Interviewer: The target is a TNase-like domain-containing protein from Hyphomicrobiales, possibly just one domain of it.

Its sequence is: MSPIHSLRTWLPAMVMVAVLHASASAAETIAGPVEAEVVRVVDGDTIEVRARIWLDLEITVGVRIRGIDAPELKSRCRREAIMAAAATDRLIEATRLGTLRLTNITHDKYAGRALADVETADGADLGGLMLTSGLARPYDGSGRQTWCNVASIGP

The starting minibinder, 86 residues long, is: DDDDIEEFKLLLIEAAKKIQALLDDDDDDENIERQLYNYIFALPKYLKVFKSFIDDDDDDDEEFYKMLKSLSDKYIIKYIKKRRRR

Folding the sequences together gives this model.
């Protein structure tokens, strides 16, 4: 008639649950804005930036633009590769002023990257620009759609 | 699709035009330097993919590739020399 197992069992389980809950993606959202300088455009939805995260502390990190999917340059499909190059060029031009403002920053599923809403120095929403150009598609984290399908309904 | 290859050529030409314009700019602007860096190292990547898509038997496409590759290599050399003067 002893509750011996309940307390000891709970301590490891409570630590595991607390760690798992603290590890949940909801605990790592940074509202921003965080100012960042463009280092390099990686592709049509990813920019390497130098972000000032504390007074005089900067980090270099890849930022994936939230809500969009861009084509990949390394594709055997000609259409996707061409669109990837065009998307990269468009993003280089859109970020020519150099400074970005990052908001709603979360950890990307792939370690070492951030996921964020991105605004240019002149106030443009980068995700929106890429969608409007037709060089990126809406993306909510589910499976990617192919860039190589021909959906033709020619008049 | 043959239209895709011609579209790729236009994209490569536009990138080269951007590099030339940025190299011709005498301004010591950080934004110009960053734009130049981005285009100069993107162009060889595009050319490698373009080369993978053309047929070795198409003399026009092969000649275009050789011309653009030579230009890209020249731009890289000019960029490296520009950095050394600083």

Where is the site?

Designer: Mostly along the target helix from R78 to T95, plus the strand from V38 to V42 and loop residues such as L73, R96 and L97. The binder's first two helices lie against it. All structures and outcomes here are computed predictions, not measurements from an assay.

Interviewer: Call the best design so far the parent. What happens with binder mutant E7S/A15G/Q35V/Y46M?

Designer: On helix 1, E7 salt-bridges target R79 and A15 grazes D89. On helix 2, Q35 hydrogen-bonds to target I92's backbone, while Y46 rests against L73 and T88 and hydrogen-bonds to A85's backbone and D89. The mutant scores far below the parent, with no reliable binding pose. Losing those polar links may matter, but no single change can be blamed.

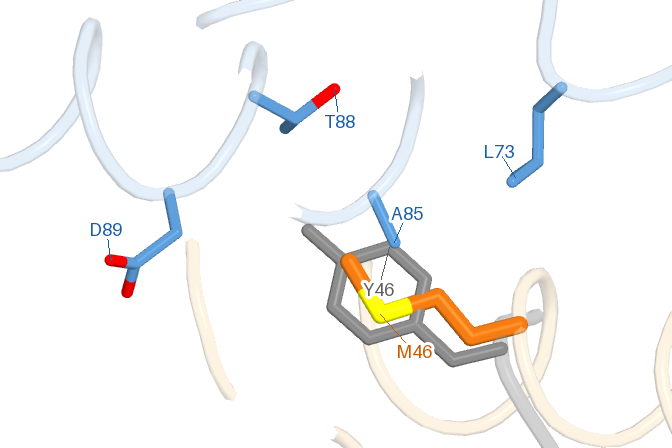
Y46M near target L73, A85, T88 and D89, with the old side chain gray, the new one orange and target residues blue. Only one of the repeated predictions is pictured each time, with dashes for its possible hydrogen bonds; the discussion ignores those that don't recur across predictions.

Interviewer: And K18D alone?

Designer: K18, on helix 1, forms a salt bridge with target E93. Predicted affinity falls sharply, and the binder's placement becomes uncertain. Aspartate probably turns an attraction into repulsion.

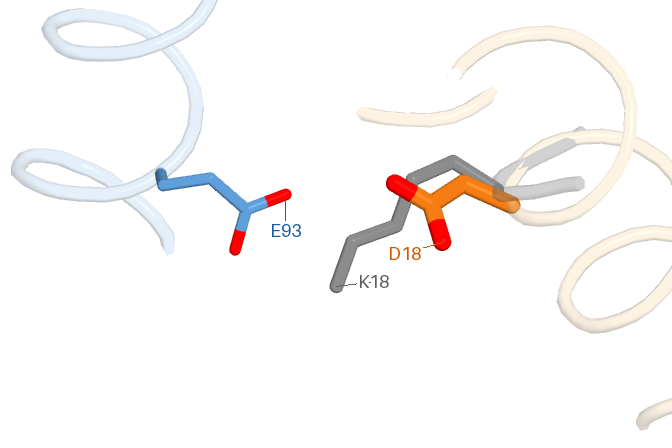
K18D beside target E93.

Interviewer: What about A15P/K18E/Q35Y/Y37R?

Designer: A15 grazes target D89, K18 pairs with E93, Q35 contacts I92 and R96, and Y37 leans on R40. The predicted effect is strongly negative, leaving no dependable complex. Proline may disrupt helix 1, and both new charges would face like charges on the target.

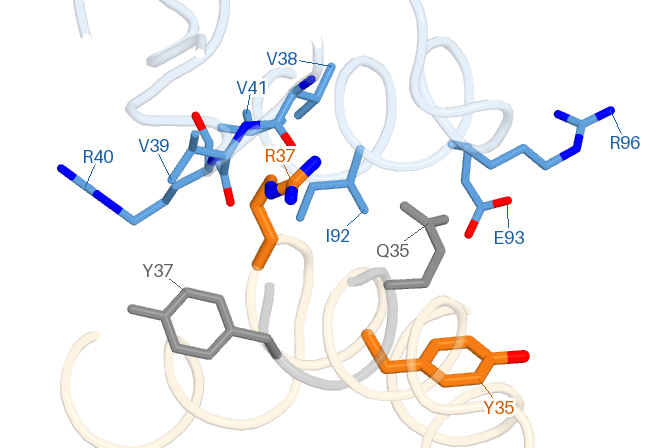
Y37R and Q35Y near target R40, I92, E93 and R96.

Interviewer: How does Y37M/Y39L/V49E/F53Y fare?

Designer: Along helix 2, Y37 meets target R40, Y39 covers D89, I92 and E93, V49 touches L73, and F53 sits against C77, R78 and A81. Computed binding goes far down, with no trustworthy pose. Removing two aromatic rings and putting a charge beside a target leucine are both plausible costs.

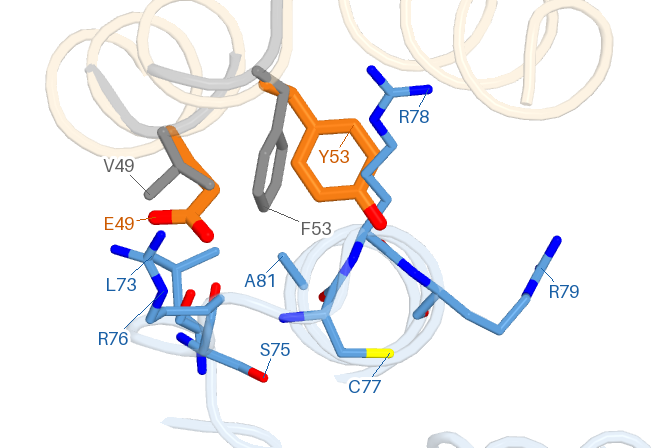
F53Y and V49E near target L73, C77, R78 and A81.

Interviewer: And F53W by itself?

Designer: Besides its ring contacts, F53 makes a backbone hydrogen bond with target R78. Predicted affinity rises, and this mutant becomes the parent. W53 keeps that bond and lies against target R78, A81 and now I82, in place of C77. Binder D4 also gains packing against target R78, and F8 against A85. The larger ring probably covers this end of the target helix better.

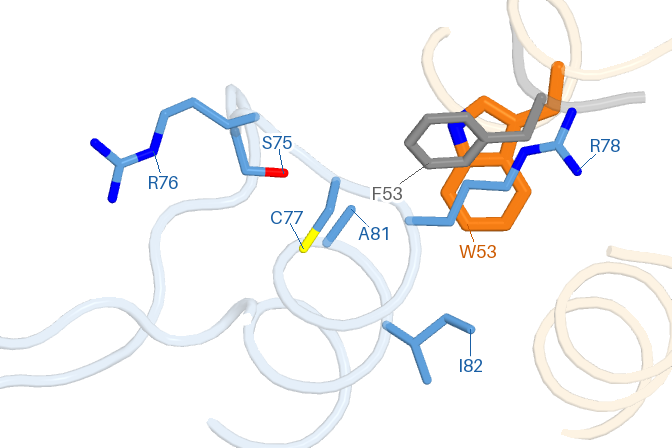
F53W among target C77, R78, A81 and I82.

Interviewer: What does D3E/D4E/R34M/F41Y do?

Designer: D3 and F41 have no consistent target contact. D4 touches target R78 and I82, while R34 touches V38 and G98 and hydrogen-bonds to R96's backbone. The mutant scores above the parent, so all four changes carry forward. E4 keeps the same partners, M34 nestles against target V38 and R96, and binder N31 gains a hydrogen bond to L97's backbone. Methionine may suit the nonpolar valine while removing a positive charge near R96, but its contribution is not isolated.

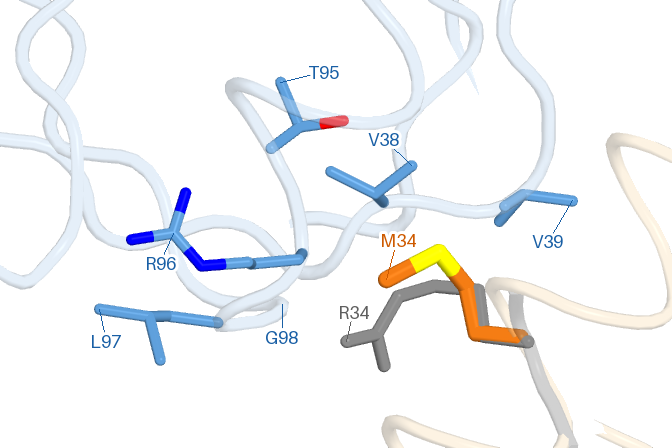
R34M near target V38, R96, L97 and G98.

Interviewer: What of E4D/L11F/N31A/Y41W?

Designer: E4 contacts target R78 and I82, L11 covers A85 and A86, N31 bonds to L97, and Y41 has no regular partner. Computed binding is about level, so the parent stays. F11 additionally reaches target D89, and binder D4 and K18 salt-bridge R79 and D89 respectively, but A31 loses the hydrogen bond. Gains and losses may cancel.

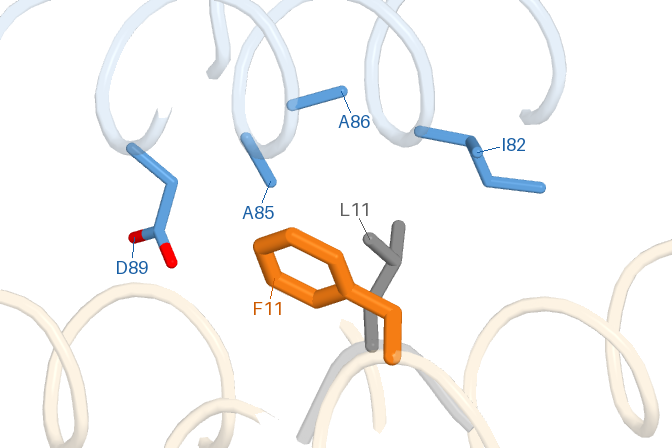
L11F beside target I82, A85, A86 and D89.

Interviewer: And D61Y, on helix 3?

Designer: D61 makes no lasting contact with the target. The predicted effect is large and negative, and no reliable pose remains. The contacts do not explain this.

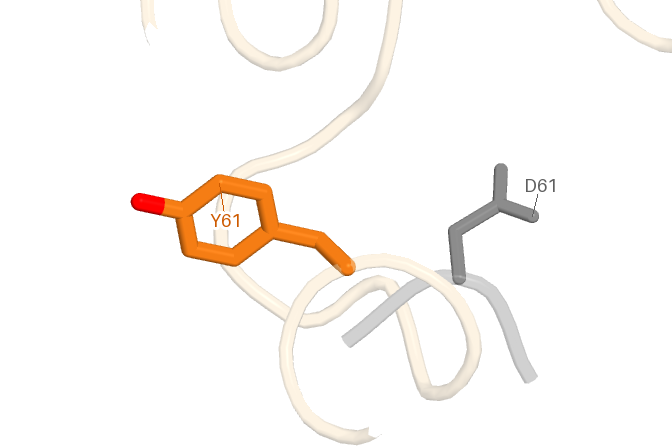
D61Y, with no target residue close enough to draw.

Interviewer: What happens with D1N?

Designer: D1, at the binder's tip, only brushes target R78. The mutant scores about the same as the parent and is not kept. N1 brushes R78 too, suggesting this charge matters little.

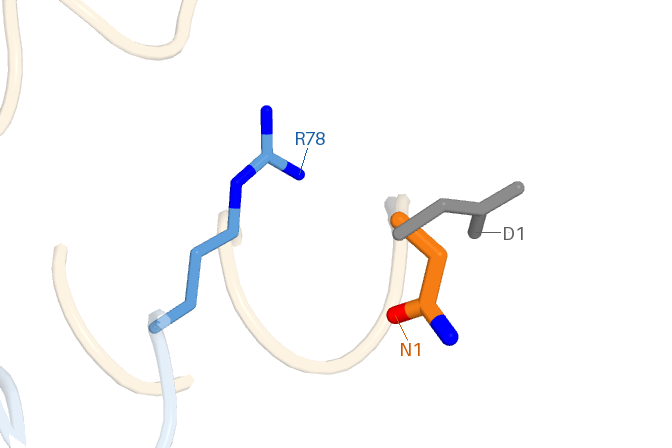
D1N near target R78.

Interviewer: How about E7D/L11Q/Y41E/V49T?

Designer: E7 pairs with target R79, L11 covers A85 and A86, V49 meets L73, and Y41 lacks a stable contact. Predicted affinity falls steeply, leaving the placement unresolved. Shorter aspartate may miss R79, while glutamine and threonine bring polar groups to nonpolar patches.

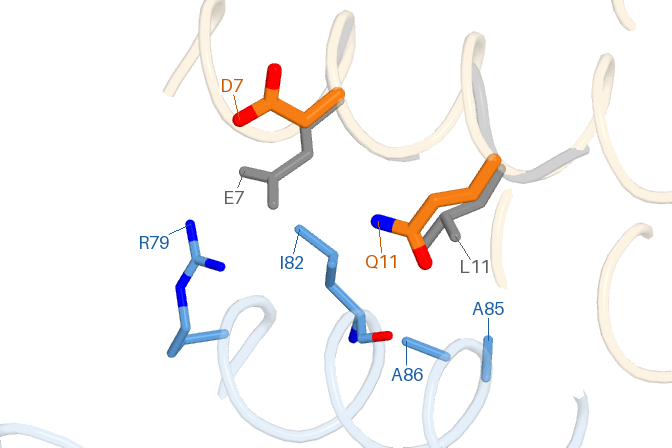
L11Q and E7D near target R79, I82, A85 and A86.

Interviewer: And D1W/L11I/K18R/N38G?

Designer: D1 brushes target R78, L11 lies over A85 and A86, and K18 has no persistent partner in this parent. N38 sits against target R40, V41 and I92, hydrogen-bonding to V41's backbone. This mutant scores far below the parent, without a credible pose. Glycine cannot make that side-chain bond and may loosen helix 2, though the other changes could contribute.

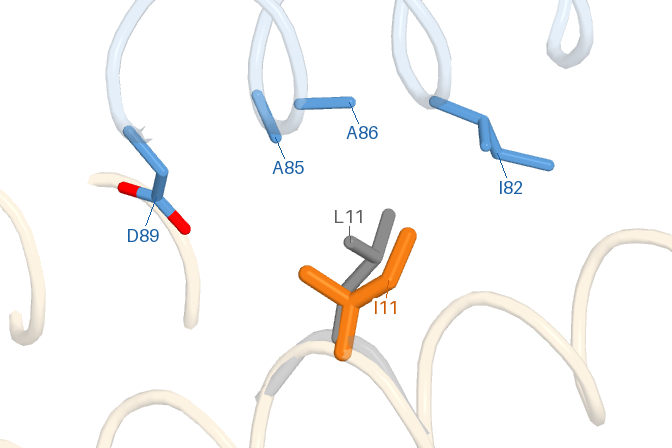
L11I beside target I82, A85, A86 and D89.

Interviewer: What does E4R do alone?

Designer: E4 rests against target R78 and I82. Computed binding goes down sharply, and the binder has no settled position. Since both aspartate and glutamate are accommodated here, target R78 and R79 probably repel the added positive charge.

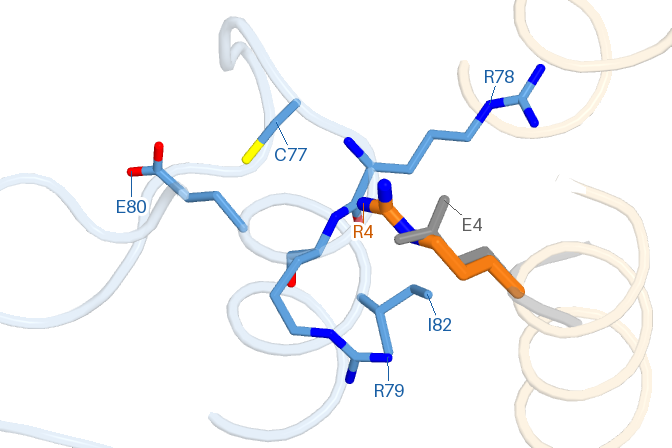
E4R near target R78, R79 and I82.

Interviewer: And A15I?

Designer: A15 just reaches target D89. The predicted effect is roughly neutral, and the parent stays. I15 finds no regular partner. Binder K18 and Y39 gain polar links to target D89, while F8, Q35 and Y46 lose contacts with A85 or I92, apparently an even trade.

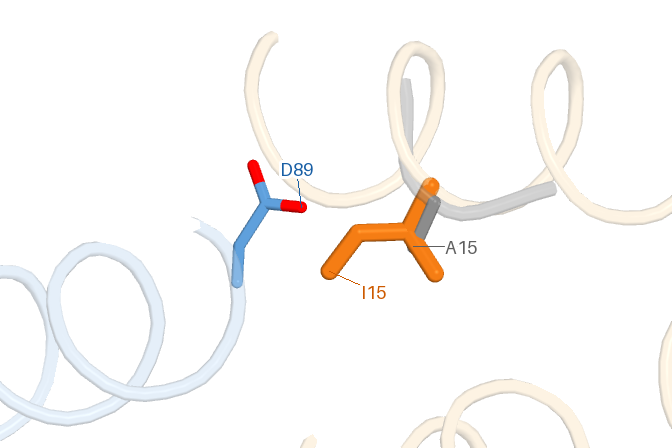
A15I beside target D89.

Interviewer: How does F8M/M34Q/Y37E/W53Y compare?

Designer: F8 touches target I82 and A85, M34 meets V38 and R96, Y37 leans on R40, and W53 covers R78, A81 and I82. Predicted affinity falls, so the changes are dropped. M8 trades target A85 for R78, Q34 loses R96, and E37 hardly reaches R40. Y53 hydrogen-bonds to target S75 and C77 but leaves I82. The new bonds seem not to repay the lost packing.

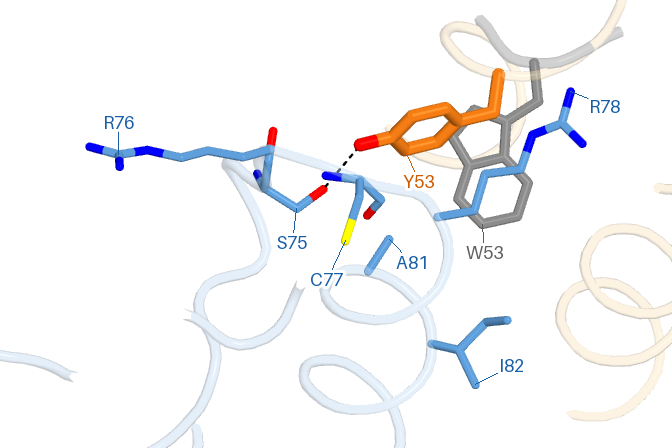
W53Y among target S75, C77, R78, A81 and I82.

Interviewer: What about R85S?

Designer: Binder R85, on helix 3, has no stable target contact. Computed binding is essentially unchanged, and the parent is retained. Serine has no regular partner either, which probably explains the indifference.

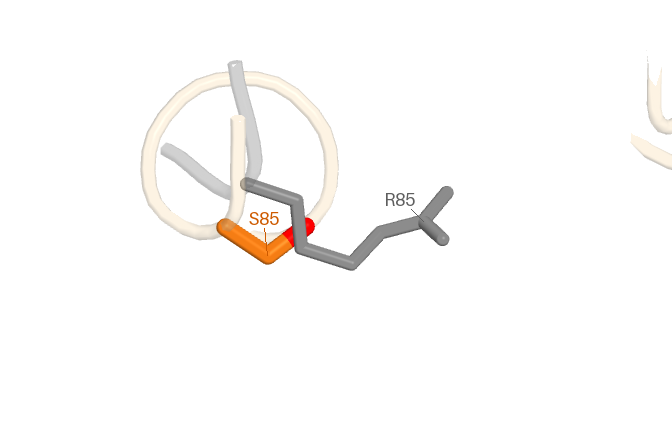
R85S, with no target residue close enough to draw.

Interviewer: Which design is best overall?

Designer: The one carrying D3E/D4E/R34M/F41Y/F53W, which scores far above the start and has a confidently predicted interface.

Its sequence is: DDEEIEEFKLLLIEAAKKIQALLDDDDDDENIEMQLYNYIYALPKYLKVFKSWIDDDDDDDEEFYKMLKSLSDKYIIKYIKKRRRR

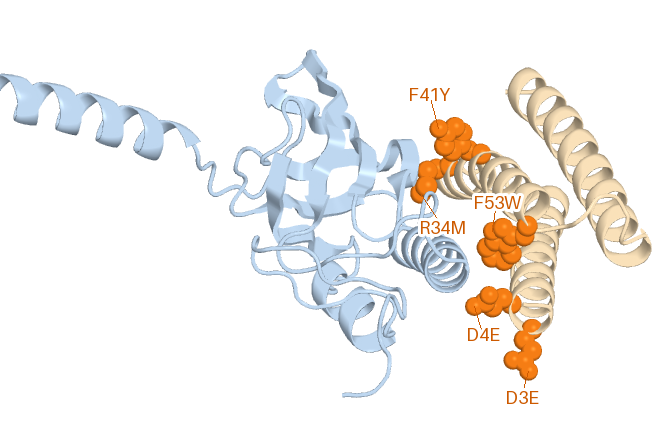
The final complex, with the target pale blue, the binder pale orange and side chains that differ from the start as orange spheres.

Interviewer: So what does this target want from a binder?

Designer: The predictions favor tryptophan at binder position 53, against target R78, A81 and I82, and an acidic residue at position 4 near R78 and R79. Single changes support both.

Less directly, they favor nonpolar packing from binder F8 and L11 on the target helix, M34 on V38 and V49 on L73, with Y37's ring against R40 and Y39's over D89 and I92. They also favor keeping binder E7's salt bridge to target R79, Y46's hydrogen bond to D89, and the amides of N31, Q35 and N38, which bond to the target backbone.

They disfavor arginine at binder position 4, aspartate at 18, and combinations that strip rings or make nonpolar contacts polar. Even positions away from the interface need care, as the predicted cost of tyrosine at 61 shows.